# Editing a minibinder against a Bradyrhizobium response regulator

The target is a response regulator from an unclassified Bradyrhizobium, possibly one domain of it.

Target sequence: MGQGTPIAPTNPLAGKRILIVEDEYFLADDLADEFRRLGADVIGPVSEVVEAQKALQLGRPIDAALLDINLRSEMIFPFARALRELDIFFIFTTGYDKTSIRPEFADVPLWEKPLDIRAFTEGVAELLKGR

Starting minibinder: SKEEIKERFYKEIMEGIKEIKNEKDREKLKKLVERLFNASEKPSPYRMSVIYLALVNMKDPEGDLELLKEALEEEDNEELKEVIEFLIEILEEQ

Backbone model:
Amino acid sequence: MGQGTPIAPTNPLAGKRILIVEDEYFLADDLADEFRRLGADVIGPVSEVVEAQKALQLGRPIDAALLDINLRSEMIFPFARALRELDIFFIFTTGYDKTSIRPEFADVPLWEKPLDIRAFTEGVAELLKGR
Amino acid sequence: SKEEIKERFYKEIMEGIKEIKNEKDREKLKKLVERLFNASEKPSPYRMSVIYLALVNMKDPEGDLELLKEALEEEDNEELKEVIEFLIEILEEQ
């Protein structure tokens, strides 16, 4: 029984490289496992912007980045701006408070924790279809 | 396009250079960046992003030095290496 529905074929993210910036270890691990199950090549997960920047420096293409805005780093928003300048698609995740997103990022998809891992990764896959 | 991305990075890097206090350092860095962007073999915009992030985050010199030194070890492009080396020099002299 192929539990893949028409919207979740064998590898809907095959050929996609997904950067995960998240400092909650179990959540990051769960996200990585699910994206890999959908065929993605996961970069990271990394828990700090310094490590995310190292991934950019390796020069590997990134199709999407998942950025936790509650990361304990002031650099998450400068990093997001760098991704925008690189034309790299990204989305934000946020914790309990709906932290004010800076107006420059008002158009960026935002997902609130706690995440339904499958629904979230399928949503990201759907967003990437138009890209 | 790659060209649009490079133009945006050039603009942002040049704005960041203005925040460097020492005039001689600003002028030298500007020349090195101009050589980099006019080079016949340019590094990818992904690699050039380290310059941008270091200039935006001058308040964390230890973090910037780590980024720049790691990038230098991996970099083959001579023009980008010169920019990275000079940024390291600036940060080490505070």

All structures and binding effects here were computed rather than measured, so however plausible, they remain predictions.

## Binder helices 3 and 4

The first step, V50→R in binder helix 3, lowered predicted affinity. The valine had rested against target Q57, whereas the arginine variant could not be placed reliably. A long, charged side chain may have been hard to accommodate there.

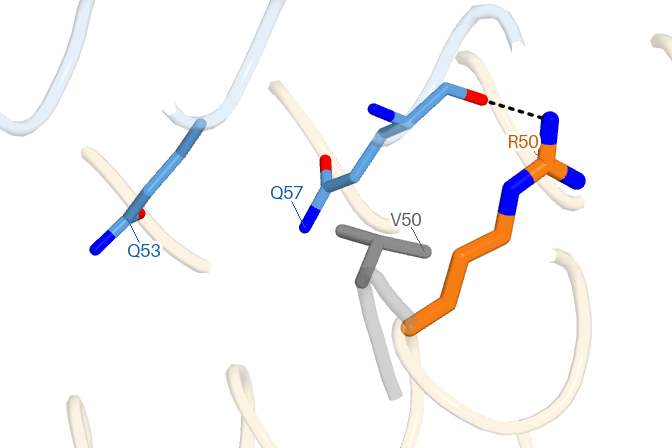
V50→R with target Q53 and Q57; in the close-ups, old side chains are gray, new ones orange and target residues blue. Only one of the repeated predictions is pictured each time, with dashes for its possible hydrogen bonds; some don't hold up in repeat predictions, and the text doesn't count them.

With D64→M in helix 4, the modelled interface improved. The aspartate had no lasting partner, while the methionine grazed target M75, plausibly a better match for that nonpolar neighbour. Although binder V56 lost its packing with target P78, this design became the reference.

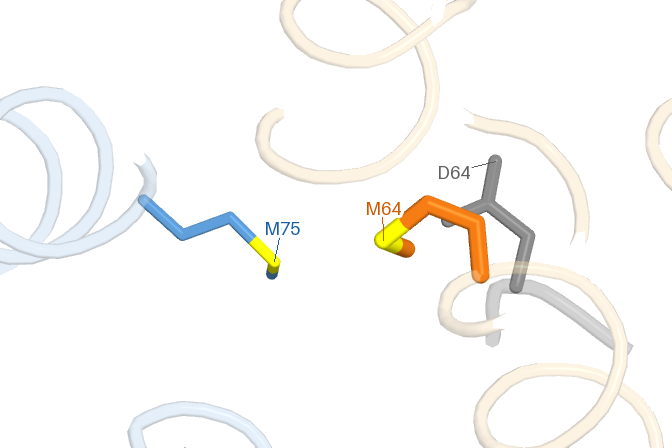
D64→M with target M75.

Y52→D in helix 3 made predicted affinity much lower. The tyrosine had lain against target R81 and A82, and without it the binding arrangement became uncertain. A short carboxylate probably could not replace the ring's broad surface, even near an arginine.

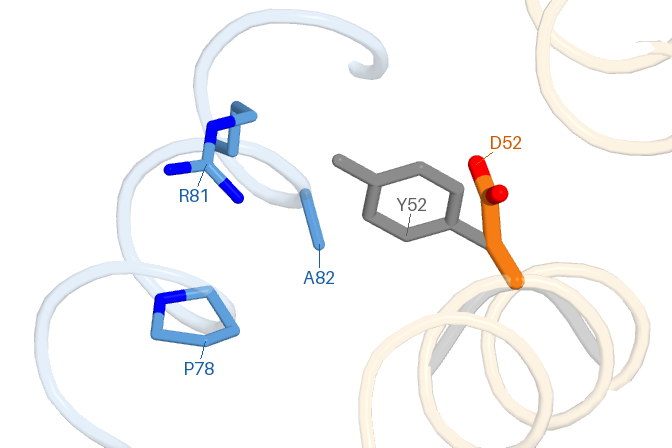
Y52→D, laid onto the earlier design's pose, with target P78, R81 and A82.

The modelled interface deteriorated sharply with Y46→L, also in helix 3. The tyrosine had spanned target L56, G59, L86 and I88, but the leucine variant found no dependable pose. Leucine is shorter and has no polar tip, so hydrophobicity alone seemed insufficient.

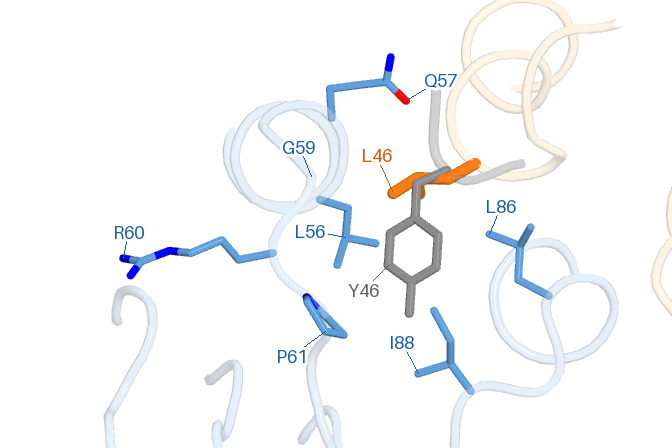
Y46→L with target L56, G59, L86, I88 and their neighbours.

## Around target Q57, A82 and L86

I5→T in binder helix 1 left predicted affinity about the same. The isoleucine had touched target L86 and D87, and the threonine kept only L86, suggesting that the extra nonpolar bulk contributed little. The reference stayed as it was.

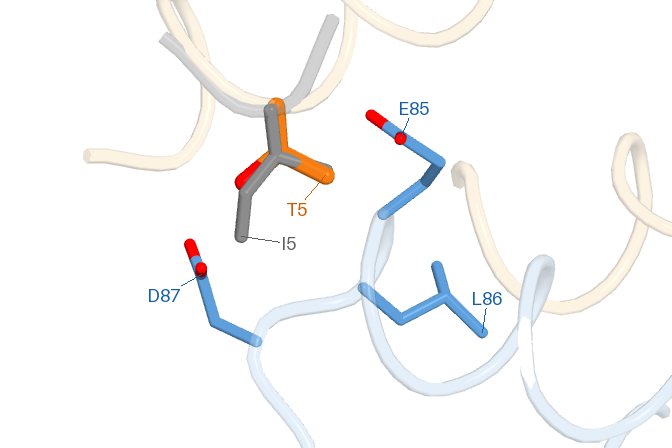
I5→T with target E85, L86 and D87.

The next step combined Y52→W with E70→R in helix 4, and predicted affinity fell. Tryptophan retained the contacts with target R81 and A82. Binder E70 had formed a salt bridge with target K54, whereas the arginine leaned on target V50 and binder E74 took over the bridge. The charge reversal was a plausible cause, but the larger ring could also have contributed.

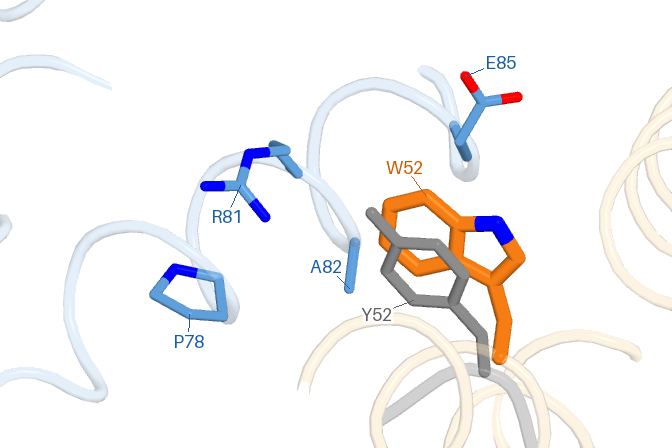
Y52→W with target P78, R81, A82 and E85.

After A71→N in helix 4, the modelled interface deteriorated. The alanine had only brushed target Q57, and the asparagine hydrogen-bonded to it. The new bond may not have repaid the cost of stripping water from the amides, or of losing a good helix-forming residue.

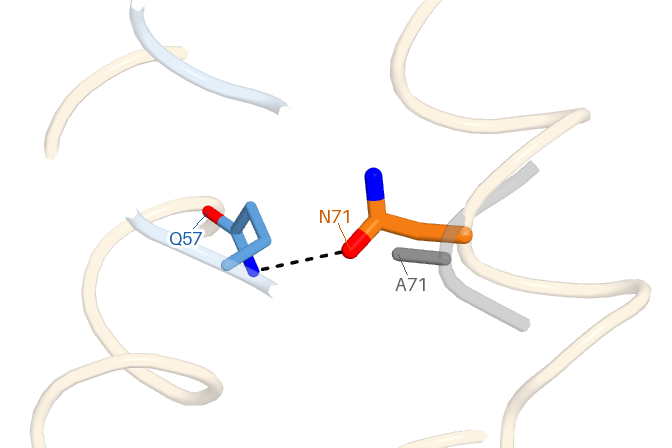
A71→N with target Q57.

Predicted affinity dropped steeply with R8→M in helix 1. The arginine had lain along target E85, hydrogen-bonded to its backbone and formed salt bridges with both E85 and D87. Methionine offers length without those polar interactions, which probably explained why no convincing complex emerged.

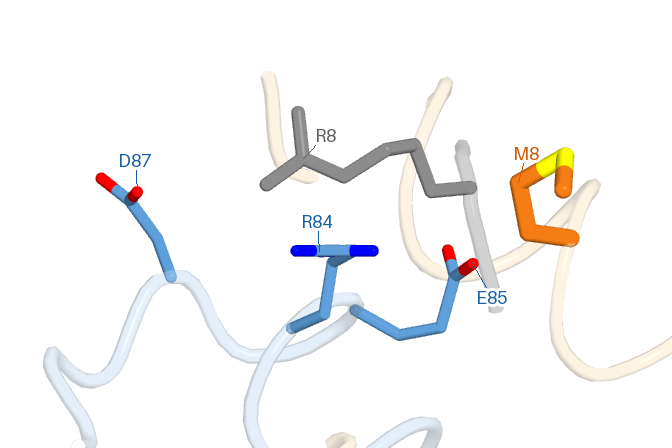
R8→M with target R84, E85 and D87.

Together, P45→F and Y46→F in helix 3 caused a large deterioration of the modelled interface. The proline had just reached target L86, beside the tyrosine's broad contact patch, and the double variant's placement was unreliable. Loss of the hydroxyl, added bulk at position 45 or removal of the proline's backbone constraint could each have been responsible.

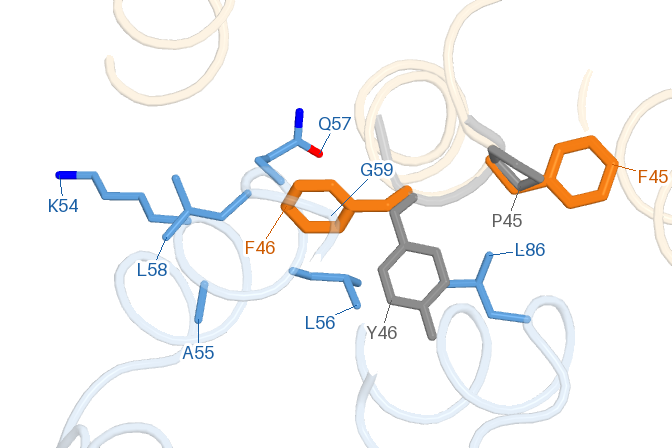
P45→F and Y46→F, laid onto the earlier design's pose, with target L56, Q57, G59, L86 and nearby residues.

Pairing F9→H in helix 1 with E66→D in helix 4 gave lower predicted affinity. The phenylalanine had contacted target E85 and L86, while histidine kept only L86. The shorter aspartate lost the glutamate's salt bridge to target K54. Either loss might have outweighed the restored packing between binder V56 and target P78.

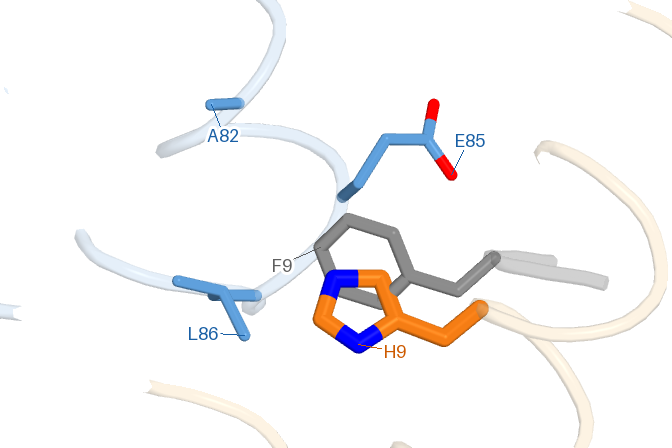
F9→H with target A82, E85 and L86.

E12→Q in helix 1 made no appreciable difference to the modelled interface. The glutamate had sat against target E85 despite their like charges, and the glutamine made only faint contact. Any relief from repulsion may have been offset by lost packing, and the edit was not kept.

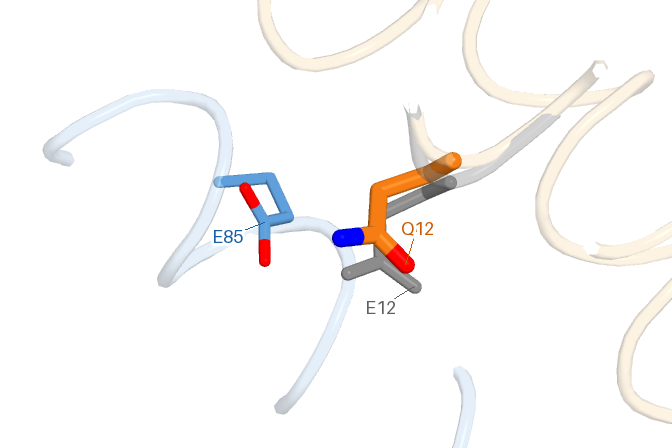
E12→Q with target E85.

Predicted affinity rose when Y46→R and V56→A were made together in helix 3. The arginine kept the tyrosine's contacts with target L56, G59 and L86, gave up I88, and added hydrogen bonds to the backbone of L56 and R60. A long side chain with a hydrogen-bonding tip would fit the earlier losses with leucine and phenylalanine. However, the alanine also settled against target P78, which the valine had only skimmed, so neither edit could take sole credit. Both entered the reference.

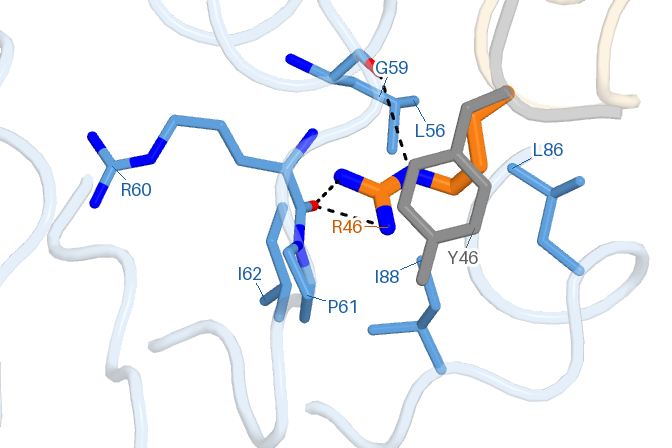
Y46→R with target L56, G59, R60, L86 and their neighbours.

F9→Y in helix 1 lowered predicted affinity greatly. The tyrosine kept target E85 and L86, and added both packing and a hydrogen bond to the backbone at A82. Farther away, binder L53 gained target M75, but binder M64 lost it, and binder E70 no longer lay against target K54. Accommodating the hydroxyl may have shifted the binder, although the local contacts did not explain so large a loss.

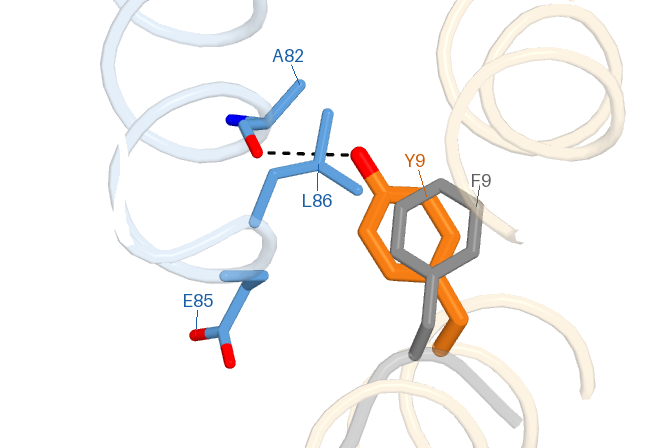
F9→Y with target A82, E85 and L86.

## Target V50 to Q57, and binder helix 1

The modelled interface deteriorated with L67→F in binder helix 4. Both side chains touched target V50, Q53 and K54, and binder R47 gained a backbone hydrogen bond to target Q57. Yet binder M64 lost target M75, while binder E66 lost its salt bridge and E70 its packing with target K54. The bulkier ring may have pushed the helix out of position.

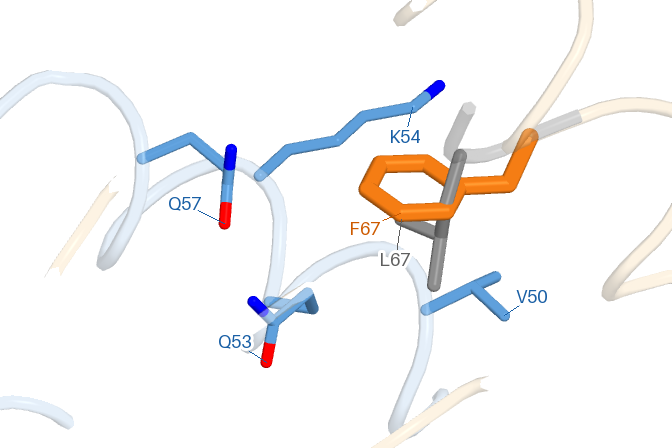
L67→F with target V50, Q53, K54 and Q57.

E66→F with L67→R, neighbours in helix 4, made predicted affinity far lower. The glutamate had paired with target K54, and the leucine had nestled among V50, Q53 and K54. The variant's pose was too uncertain to interpret, but removing a negative charge and adding a positive one beside a lysine was probably unfavourable.

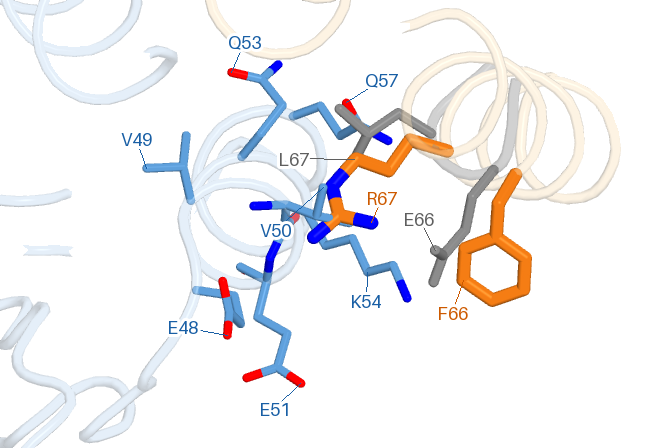
E66→F and L67→R, laid onto the earlier design's pose, with target V50, E51, Q53, K54 and nearby residues.

Combining I5→Q in helix 1 with G63→S in helix 4 improved the modelled interface. The glutamine preserved the isoleucine's packing with target L86 and added hydrogen bonds to the L86 backbone and to D87, plausibly using a reach that threonine lacked. The serine lightly touched target M75 as well as the glycine's partner V50, and may also have steadied its helix. Binder E12 stopped pressing against target E85. Both edits were carried forward, their separate contributions unknown.

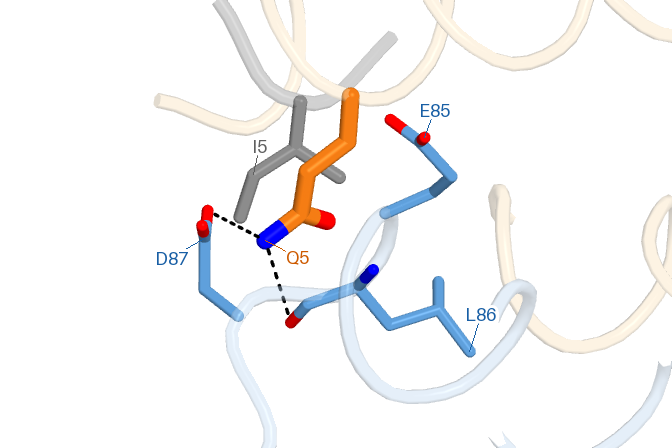
I5→Q with target E85, L86 and D87.

With S49→G in helix 3 and E66→Q in helix 4, the modelled interface deteriorated badly. Glycine lost the serine's hydrogen bond to target Q53 and may have loosened the helix. Glutamine removed a like-charge clash with target E51, but also the salt bridge to K54, which it now scarcely reached. Binder E70 lost its packing with that lysine too. A new salt bridge from binder K59 to target E74 apparently could not compensate.

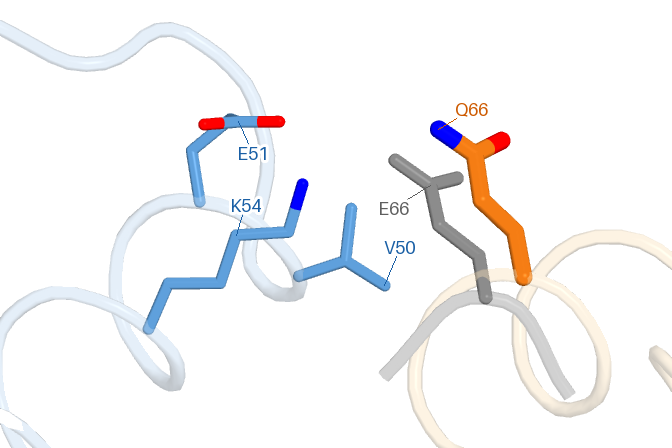
E66→Q with target V50, E51 and K54.

K6→Y in helix 1 gave higher predicted affinity and was adopted into the reference. Neither side chain made lasting contact with the target. Elsewhere, binder K59 formed a salt bridge with target E74, while binder E66 and L67 lost packing with target K54. The effect was presumably indirect, and the contacts offered no clear explanation.

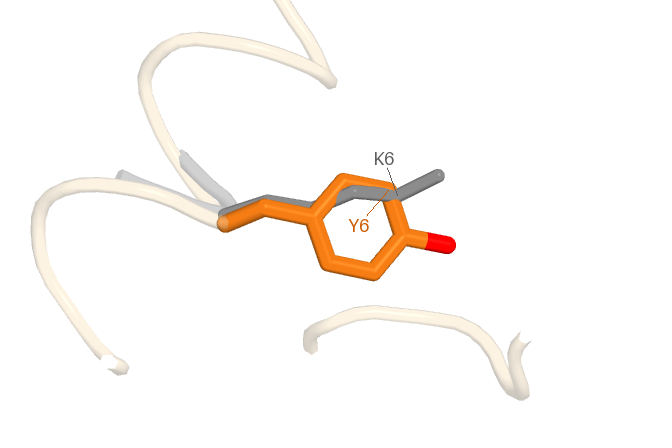
K6→Y, with no target residue close enough to be drawn.

Predicted affinity was lower after L36→A in helix 2 and L67→A in helix 4. Position 36 stayed clear of the target, though shrinking it may have weakened the binder's fold. Position 67 traded packing with target V50 and Q53 for a backbone hydrogen bond to Q57. Binder V50, L53 and E66 gained contacts with target Q53, M75 and K54 respectively, but binder K59 lost its salt bridge. Alanine may have left too much space unfilled.

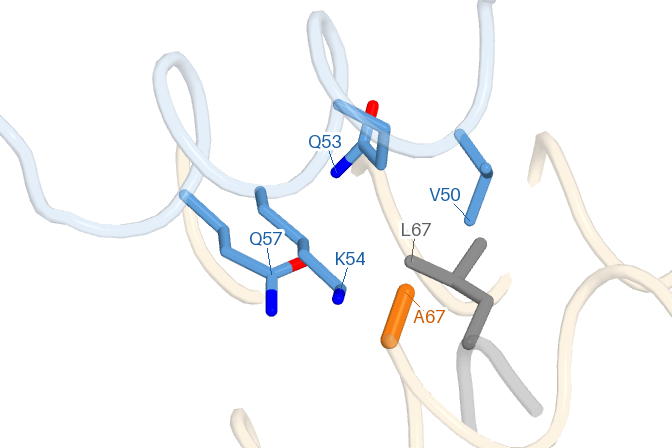
L67→A with target V50, Q53, K54 and Q57.

## The interface as a whole

The best design carried I5→Q, K6→Y, Y46→R, V56→A, G63→S and D64→M. Its predicted affinity was far higher than the starting design's, and its interface was modelled with confidence.

Final sequence: SKEEQYERFYKEIMEGIKEIKNEKDREKLKKLVERLFNASEKPSPRRMSVIYLALANMKDPESMLELLKEALEEEDNEELKEVIEFLIEILEEQ

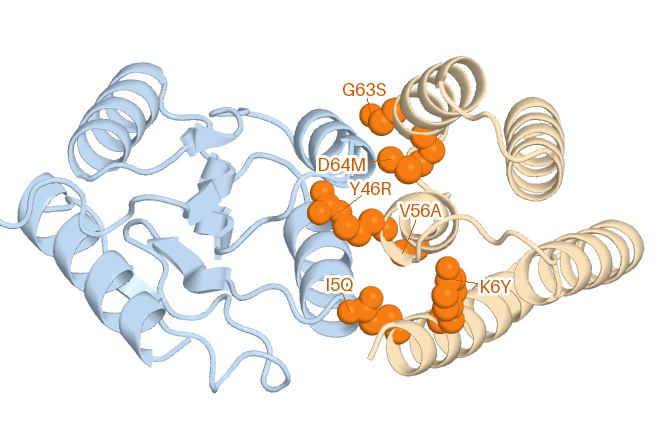
The final complex, with the target pale blue, the binder pale orange and side chains that differ from the start as orange spheres.

Around target E85, L86 and D87, the predictions favoured arginine at binder position 8, phenylalanine at 9 and, within a paired edit, glutamine at 5. Position 46 appeared to need a long side chain with a polar tip, with arginine reaching the backbone of target L56 and R60.

Across target M75, P78 and A82, the favoured binder offered tyrosine at 52, methionine at 64 and a small residue at 56, alongside the untested L53. Near target V50, Q53, K54 and Q57, it kept compact V50 and A71, hydrogen-bonding S49, medium-sized L67, and glutamates at 66 and 70, though the evidence for S49 and the glutamates came only from paired edits. Tyrosine at 6 was favoured without a clear reason.

The predictions argued against removing the charge at binder position 8, short or purely nonpolar residues at 46, aspartate at 52, arginine at 50, extra bulk at 9 or 67, and positive charge near target K54. A new hydrogen bond alone was no guarantee of higher predicted affinity, especially when contacts elsewhere slipped.